# Shaping a minibinder against a Thermoprotei metallopeptidase

A glutamate flanked by two histidines on one helix, the familiar signature of zinc peptidases, is the landmark of this site. The target was a metallopeptidase from Thermoprotei, possibly a single domain of it, and the binder was a 77-residue miniprotein. Every structure and binding outcome here is a computed prediction, and none comes from an experiment.

Target sequence: MKKLARCDINDILEEIKGIPELSYLDKERISFIVSRGSMSNAYAKIYGLHREIQVGFGIPPIYVIEFLCEKVSSLNMDEAFIILIHELLHIPPKFSGGLRPHGKHVNNFIARKLSMKIAHEVKAKFYERVSFCCDEKNPNFRRISSKIHSGKKSRL

Starting binder: SVEDQLDEIFGEIDRIVLGGDDPYDPNNGAPVDYEKLKSRLKELKRLAKSEEDIEIVLEALASYPSKHQAFLEKHYN

Structure prediction before any mutation:
């Protein structure tokens, strides 16, 4: 049902790191994906690697940001970019693992203020990139394994 | 400052509107508290006086999920 595709936005992340407040971002530890068939009402989600897996495999903190193609299609260029910045703000400045919660430091007002520091050409490039990745015919979409194989439901 | 107050109010709005769908948020699974949301929107309008602040506030509100946009527009204006 749900399917995912990797979407390379490293060039856009480089531009975003030009913002002093976001210069801590490490593009080697951030990946971007798009999805189709999600039941979520969110525009985007961020995932951090579980601490136990990091320790068990000796992997540093890494993050994945997901844009939900069916929801994002209703957004204009500026709105989509604000949402990208908002998700990035969840990444703690020390890359210590985990996610910063919504609050004074993670919200749409701060995301909007930071997005103003980026040229509209970069925002347009991001918007076009997501639209391209979200194409229903994108051959890189991969289906997610059924929950039945795991024997239990994902939970938080 | 006014900007610090706006940062704090939007932090609360984010938690109210987005927190219910975020598995890492303390509000996960909770319904949207529309009375509290209405109260925060009234406070935003009171604080955002300059044309610049109003524009930033409006664009930040527009970035919330479309299902909330009618409520946001009604109770901010």
């Amino acid at each position: 049902m749900k399917k995912l595709a990797r979407c390379d936005i490293n060039d856009i992340l480089e531009e975003i790191k030009g913002i002093p407040e976001l210069s801590y971002l490490d593009k080697e530890r951030i990946s971007f994906i798009v999805s189709r068939g999600s039941m979520s009402n969110a525009y985007a989600k961020i995932y951090g690697l579980h601490r136990e897996i990091q320790v068990g495999f000796g992997i540093p903190p890494i993050y994945v940001i997901e844009f939900l193609c069916e929801k994002v299609s209703s957004l204009n260029m500026d709105e989509a970019f604000i949402i990208l910045i908002h998700e990035l703000l969840h990444i703690p400045p020390k890359f210590s693992g985990g996610l910063r919660p919504h609050g004074k430091h993670v919200n749409n007002f701060i995301a909007r203020k930071l997005s103003m520091k980026i040229a509209h050409e970069v925002k347009a490039k991001f918007y076009e990139r997501v639209s391209f990745c979200c194409d229903e015919k994108n051959p890189n979409f991969r289906r997610i394994s059924s929950k039945i194989h795991s024997g239990k439901k994902s939970r938080l | 400052s006014v900007e610090d107050q706006l940062d704090e109010i939007f932090g609360e709005i984010d938690r109210i509107v987005l927190g219910g769908d975020d598995p890492y948020d303390p509000n996960n699974g909770a319904p949207v508290d529309y009375e509290k949301l209405k109260s925060r929107l009234k406070e935003l309008k009171r604080l955002a006086k300059s044309e610049e602040d109003i524009e930033i506030v409006l664009e930040a509100l527009a970035s919330y999920p479309s299902k909330h946009q009618a409520f946001l527009e009604k109770h901010y204006n």

In the starting model, the binder's first and third helices lay against the target's Asn107, Asn108 and Phe109, while a long loop reached toward the target's Leu99 and His102. Each round made one or two substitutions in the incumbent, the best design so far, and was judged against it. Substituted positions always belong to the binder.

## Round 1: Asp14Asn

Asp14Asn left predicted affinity much lower. In the first helix, the aspartate had hydrogen-bonded to the target's His86 and Asn108 backbone while packing against His102 and Asn107. With asparagine, the binder could not be placed reliably. The two residues are nearly the same size, which suggests that the charge, or a second oxygen to accept hydrogen bonds, mattered.

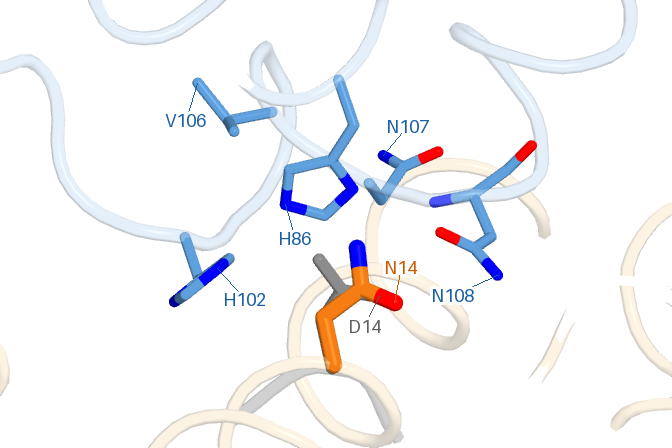
Asp14Asn beside the target's His86, His102, Asn107 and Asn108, with the old side chain gray, the new one orange and target residues blue. Throughout, dashed lines are the polar contacts of just the one model drawn; the description keeps to bonds found in a majority of the models.

## Round 2: Ala60Gln

By the score, Ala60Gln was far inferior. The third-helix alanine had rested on the target's Asn108 and Phe109, with a backbone hydrogen bond to the former. Glutamine yielded no trustworthy complex, perhaps because a flexible polar chain was a poor partner for the Phe109 ring.

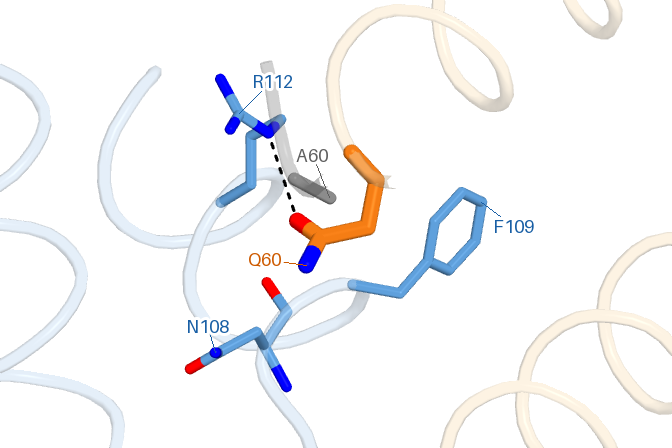
Ala60Gln near the target's Asn108, Phe109 and Arg112.

## Round 3: Asp21Ser

With Asp21Ser, predicted affinity was much higher, and the variant became the incumbent. The aspartate, in the long loop, had only grazed the target's Asn41. Serine hydrogen-bonded to the target's Glu87 and His90, packed on His90, and paired backbone to backbone with Ile46. A small neutral hydroxyl plausibly fitted where a carboxylate would be repelled by Glu87.

The pose shifted too. The binder's Pro23 settled on the target's Tyr47, while binder residues 22, 24 and 25 gave up their contacts with Leu99 and His102.

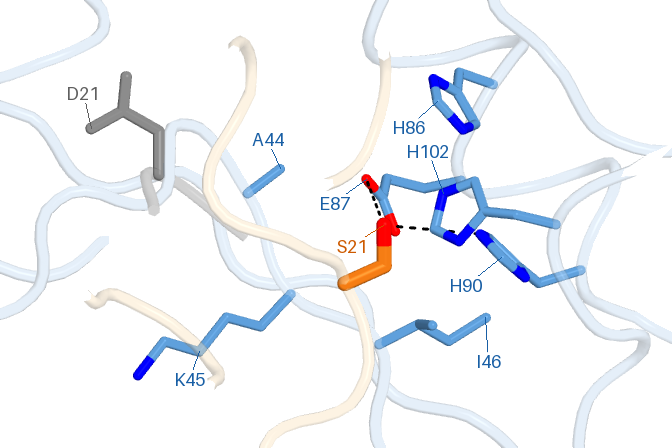
Asp21Ser near the target's Ile46, Glu87 and His90, with the old binder laid onto the new pose.

## Round 4: Tyr24Ser

Tyr24Ser lowered predicted affinity. This loop tyrosine had merely brushed the target's Tyr47, Gly48 and His50, and serine made no lasting contact. The binder's Ser21 also lost its hydrogen bond to the target's His90, so the tyrosine may have helped hold the loop in position.

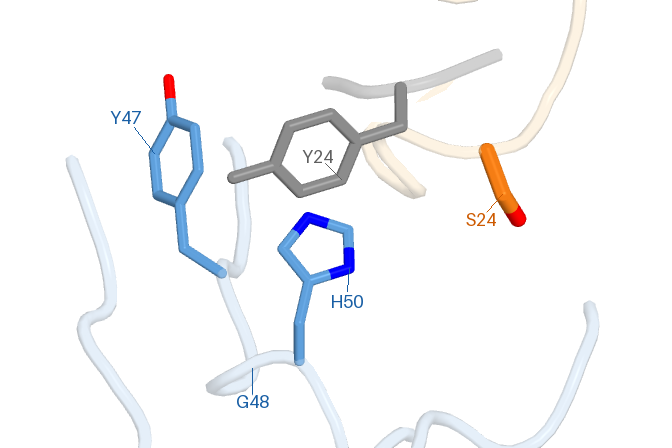
Tyr24Ser beside the target's Tyr47, Gly48 and His50.

## Round 5: Gly19Asn

The Gly19Asn variant was far inferior by the score and had no dependable pose. Glycine's faint contact with the target's Asn41 and Ala42 hardly explains that. The loop may have needed glycine's backbone freedom or its lack of bulk.

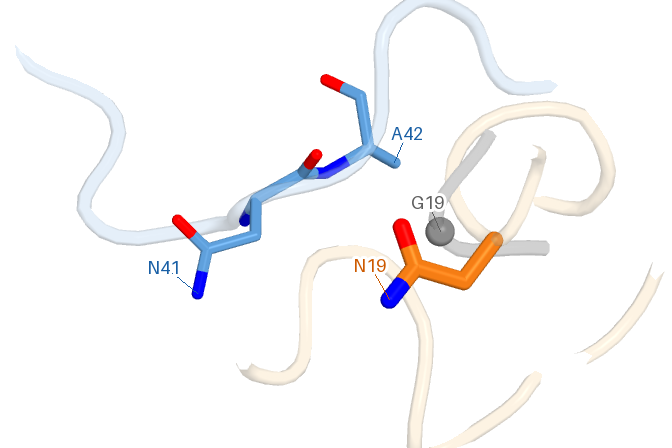
Gly19Asn near the target's Asn41 and Ala42, with the variant laid onto the earlier pose.

## Round 6: Pro65His

Predicted affinity fell sharply with Pro65His. Just before the fourth helix, proline had packed against the target's Tyr43 and Leu75, and histidine left the binder's placement uncertain. A compact, nonpolar ring probably suited that hydrophobic patch while stiffening the backbone.

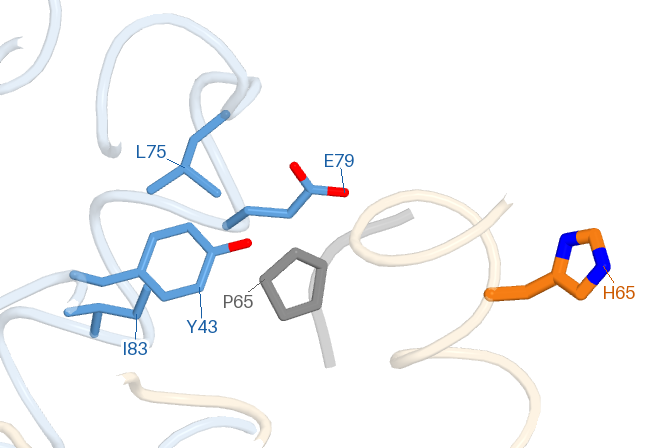
Pro65His near the target's Tyr43, Leu75 and Glu79, with the variant laid onto the earlier pose.

## Round 7: Ser66Val

Ser66Val came out far inferior by the score. Both residues made the same backbone hydrogen bond to the target's Glu79, so the contacts leave the drop unexplained. Serine often caps the start of a helix, as it may have done for the fourth helix here, and valine does that poorly.

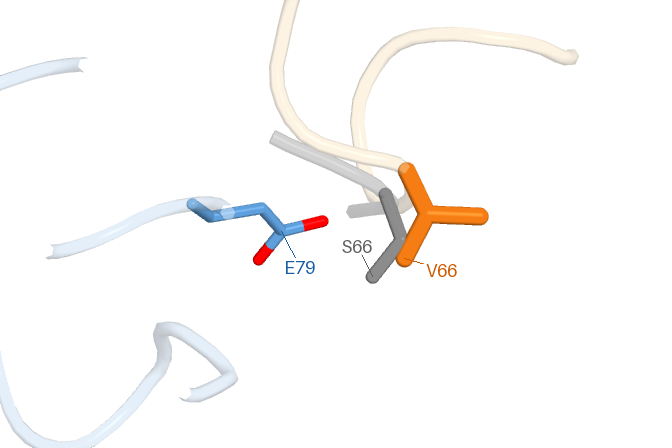
Ser66Val beside the target's Glu79.

## Round 8: Asp14Ala and Pro31Ile

Together, Asp14Ala and Pro31Ile gave much lower predicted affinity, and no convincing complex emerged. Alanine removed the carboxylate that had sat against the target's His86 and bonded to the Asn108 backbone. The loop's Pro31 had scarcely reached the target's Asn41. Round 1 makes position 14 the likelier cause, although this pair cannot settle it.

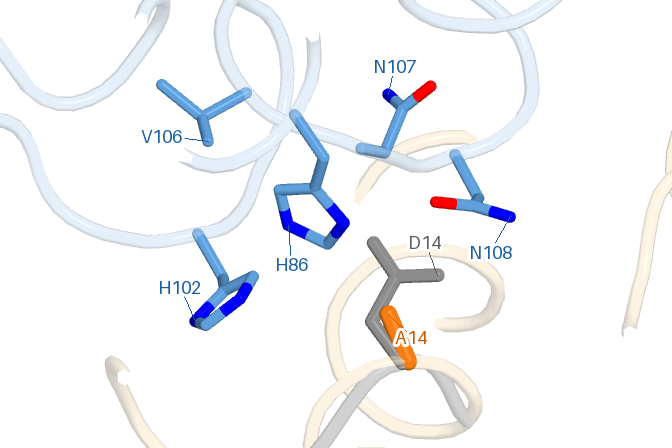
Asp14Ala near the target's His86, His102 and Asn108, with the variant laid onto the earlier pose.

## Round 9: Pro23Arg

Pro23Arg sent predicted affinity much lower. The loop proline had lain on the target's Lys45 and Tyr47, whereas the arginine variant had no reliable placement. Lost rigidity and a positive charge near Lys45 could both have contributed.

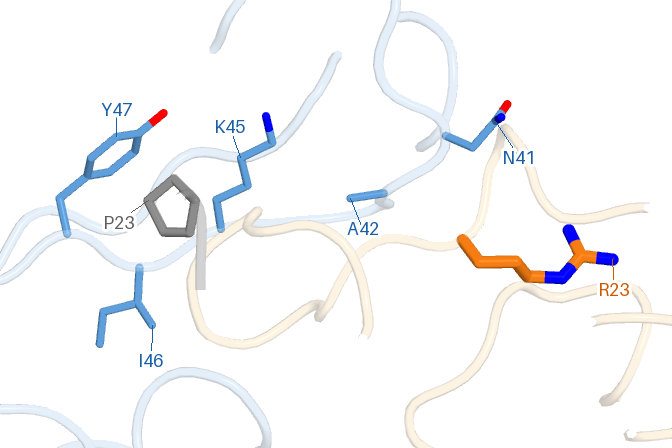
Pro23Arg near the target's Lys45 and Tyr47, with the variant laid onto the earlier pose.

## Round 10: Gly11Lys and Ala60Phe

The pairing of Gly11Lys and Ala60Phe was far inferior by the score. Gly11, in the first helix, had skimmed the target's His102 and Gly103, and Ala60 had packed on Phe109. The variant's pose was unresolved. Either larger side chain might have crowded the interface, and neither was tested alone.

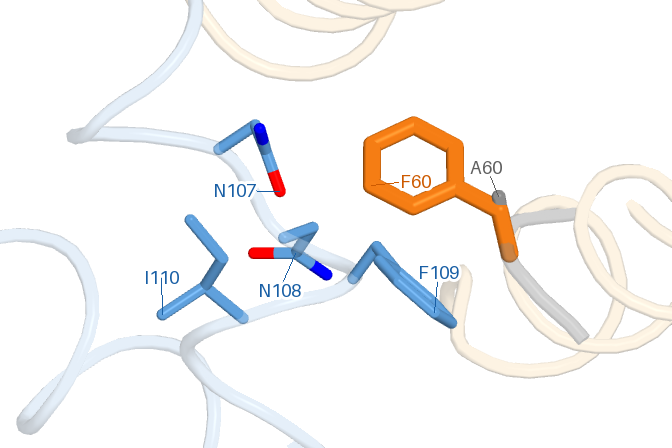
Ala60Phe near the target's Asn107, Asn108 and Phe109, with the variant laid onto the earlier pose.

## Round 11: Phe10Ser and Gly29Lys

Predicted affinity was much lower for Phe10Ser with Gly29Lys. The first-helix phenylalanine had packed on the target's Asn107, and the loop glycine had formed a backbone-to-backbone hydrogen bond with Asn41. No credible pose remained. Lost aromatic packing, a disturbed loop or both could have been responsible.

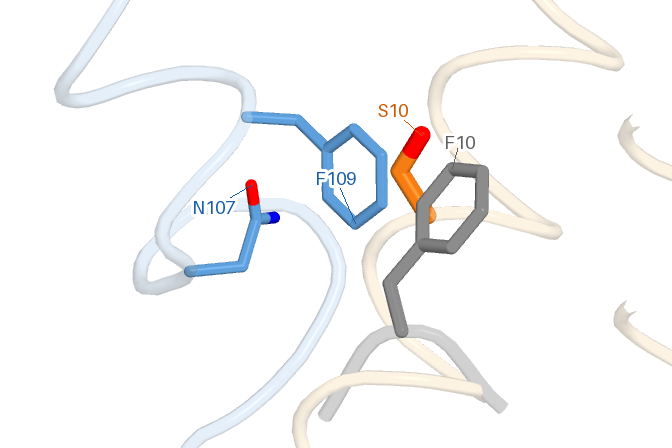
Phe10Ser beside the target's Asn107 and Phe109.

## Round 12: Asp14Trp

By the score, Asp14Trp fell far below the incumbent. Tryptophan packed on the target's Ile83, His86, His102 and Asn108, but the hydrogen bond to the Asn108 backbone disappeared. The binder's Asp7 and Leu18 picked up contacts with the target's Gly103 and Ile83, respectively, while its Arg15 left His102. Extra packing apparently could not replace the carboxylate.

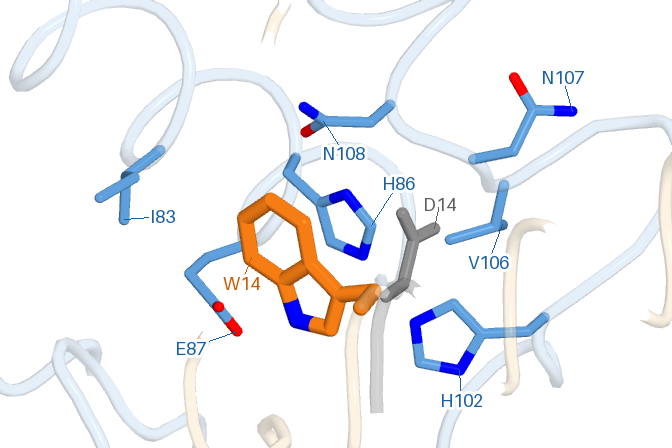
Asp14Trp among the target's Ile83, His86, His102 and Asn108.

## Round 13: Ser63Tyr

Ser63Tyr made predicted affinity much lower. At the end of the third helix, serine had nestled against the target's Asn108 and Arg112, with a backbone hydrogen bond to Asn108. The tyrosine variant could not be positioned with confidence, possibly because the ring lacked room.

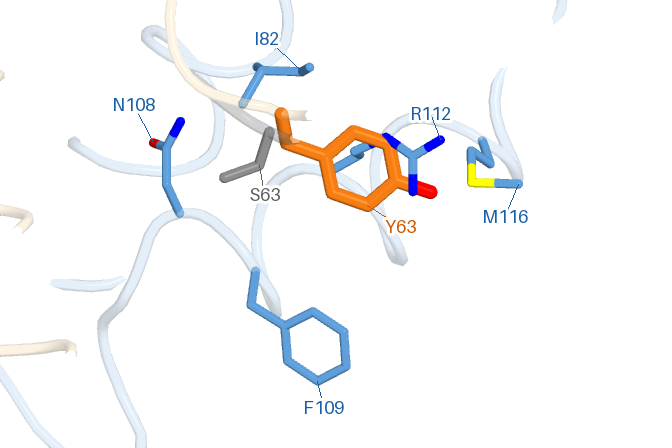
Ser63Tyr near the target's Asn108 and Arg112, with the variant laid onto the earlier pose.

## Round 14: Tyr24Phe and Ser63Asp

Combining Tyr24Phe with Ser63Asp produced a design far inferior by the score. Asp63 formed a salt bridge with the target's Arg112 and packed on Ile82 and Asn108, but lost the backbone bond to Asn108. Phe24 moved from the vicinity of the target's Tyr47 onto Leu99.

The pose shifted, returning the binder's Asp22 to the target's His102 and undoing two gains from round 3: Ser21's bond to His90 and Pro23's packing on Tyr47. That rearrangement may have outweighed the salt bridge, though it cannot be pinned on either substitution.

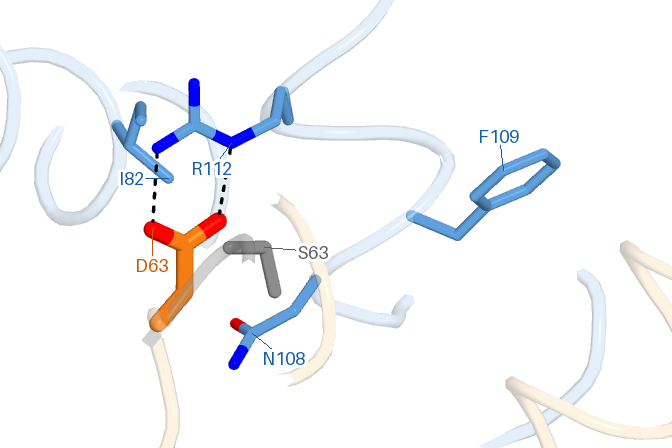
Ser63Asp beside the target's Ile82, Asn108 and Arg112.

## Round 15: Glu59Asp and Tyr64Trp

Glu59Asp with Tyr64Trp left predicted affinity essentially unchanged, so the incumbent stayed. In the third helix, Asp59 kept the packing on the target's Phe109 and added a salt bridge to Arg112. In the following loop, tryptophan lay on the target's Asn108 as tyrosine had. Both conservative changes seemed tolerated, unless their effects cancelled.

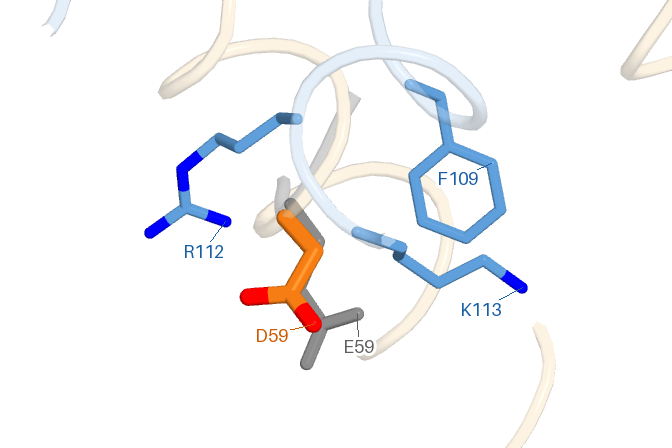
Glu59Asp near the target's Phe109, Arg112 and Lys113.

## Round 16: Ala60His

Ala60His was superior by the score and was carried forward. Alanine had packed only on the target's Phe109, while histidine reached Asn107 too. The binder's Leu18 gained contacts with the target's Ile83 and Asn108, although Phe10 slipped off Asn107 and Ile56 off Phe109.

A flat, polar ring may suit a spot between an aromatic and an amide. Size alone therefore seems an unlikely explanation for glutamine's result, though that was obtained in the starting pose.

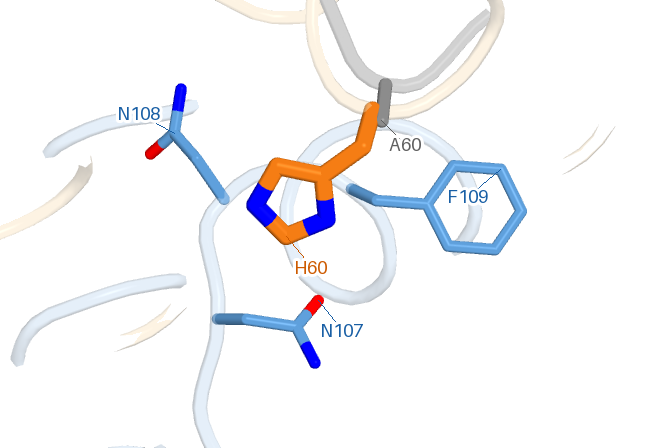
Ala60His beside the target's Asn107, Asn108 and Phe109.

## Round 17: Asp7Phe and Tyr64Leu

Predicted affinity was higher with Asp7Phe and Tyr64Leu, and both joined the incumbent. In the first helix, Asp7 had packed only on the target's Lys104, whereas phenylalanine also covered Phe109 and Ile110. Leu64 kept tyrosine's contact with the target's Asn108.

Elsewhere, the binder's Asp4 gained a salt bridge to Lys104 and Phe10 returned to Asn107, while Asp14 left His102 and Leu18 lost its recent contacts. Covering hydrophobic surface with Phe7 is a plausible reason for the gain, but the two substitutions were never separated.

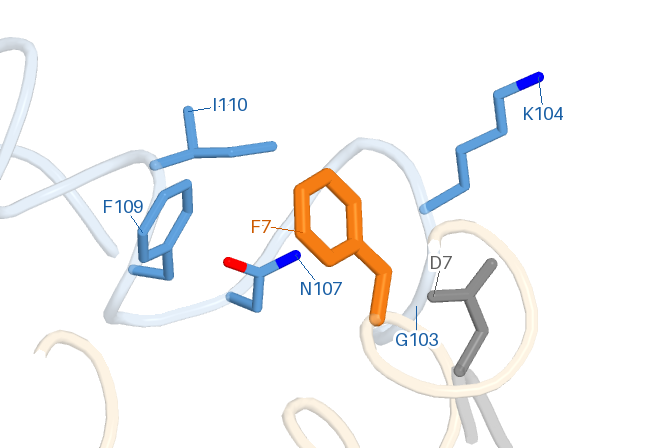
Asp7Phe beside the target's Lys104, Phe109 and Ile110.

## Round 18: Asp4Ser

Asp4Ser was about level with the incumbent by the score and was not kept. Near the start of the first helix, serine gave up the packing and salt bridge with the target's Lys104 and found no stable replacement. That peripheral charge pair apparently contributed little.

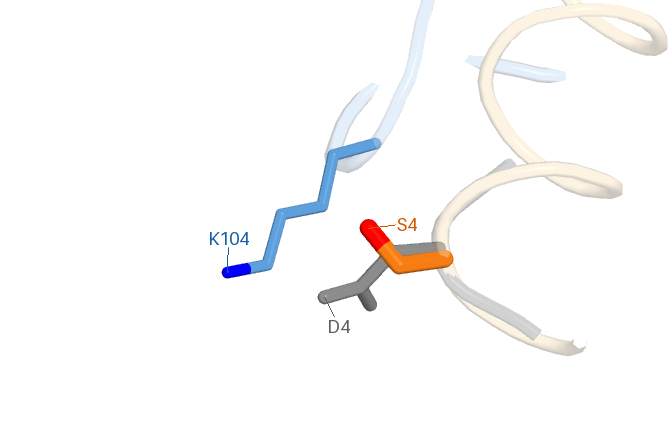
Asp4Ser beside the target's Lys104.

## Round 19: Ser63Glu

With Ser63Glu, predicted affinity dropped steeply. Serine had been hydrogen-bonding to the target's Asn108 through both backbone and side chain, and packing on Arg112. Glutamate gave no dependable pose despite that nearby positive charge. Alongside the tyrosine and aspartate variants, this suggests a position suited to a small neutral residue.

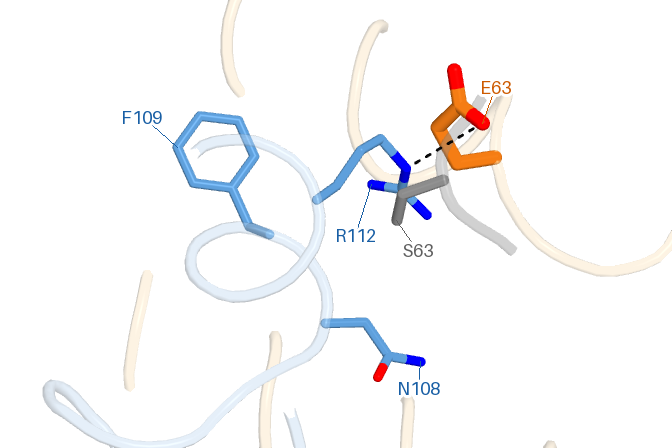
Ser63Glu near the target's Asn108, Phe109 and Arg112.

## The resulting design

The best design overall came from round 17 and carried Asp7Phe, Asp21Ser, Ala60His and Tyr64Leu. It was far superior to the start by the score, with a confidently predicted interface.

Final binder: SVEDQLFEIFGEIDRIVLGGSDPYDPNNGAPVDYEKLKSRLKELKRLAKSEEDIEIVLEHLASLPSKHQAFLEKHYN

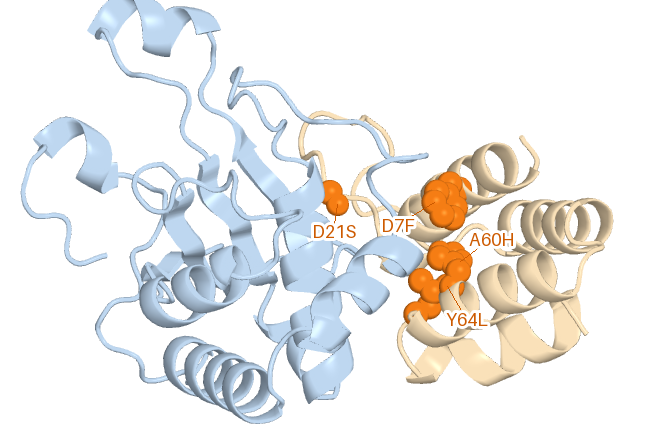
The whole final complex, with the target pale blue, the binder pale orange and side chains that differ from the start as orange spheres.

## What this target wants from a binder

The predictions favor three small polar anchors on the binder: Asp14 at the target's His86 and Asn108 backbone, Ser21 at Glu87 and His90, and Ser63 at Asn108. Around the target's Phe109 they favor rings, namely His60 and probably Phe7 and Phe10, although the evidence for both phenylalanines came from paired substitutions.

They also favor preserving the binder's loop shapes, with Gly19, Tyr24, Pro23 against the target's Lys45 and Tyr47, and Pro65 against Tyr43 and Leu75. The binder's Ser66, which hydrogen-bonded to the target's Glu79 in the final model, was preferred to valine. Positions 4, 59 and 64 looked more forgiving.

The models argue against removing the carboxylate at position 14, returning one to position 21, or putting bulk or negative charge at position 63. They also give little reason to chase salt bridges to the target's Lys104 or Arg112, since gaining or losing one was a poor guide to predicted affinity.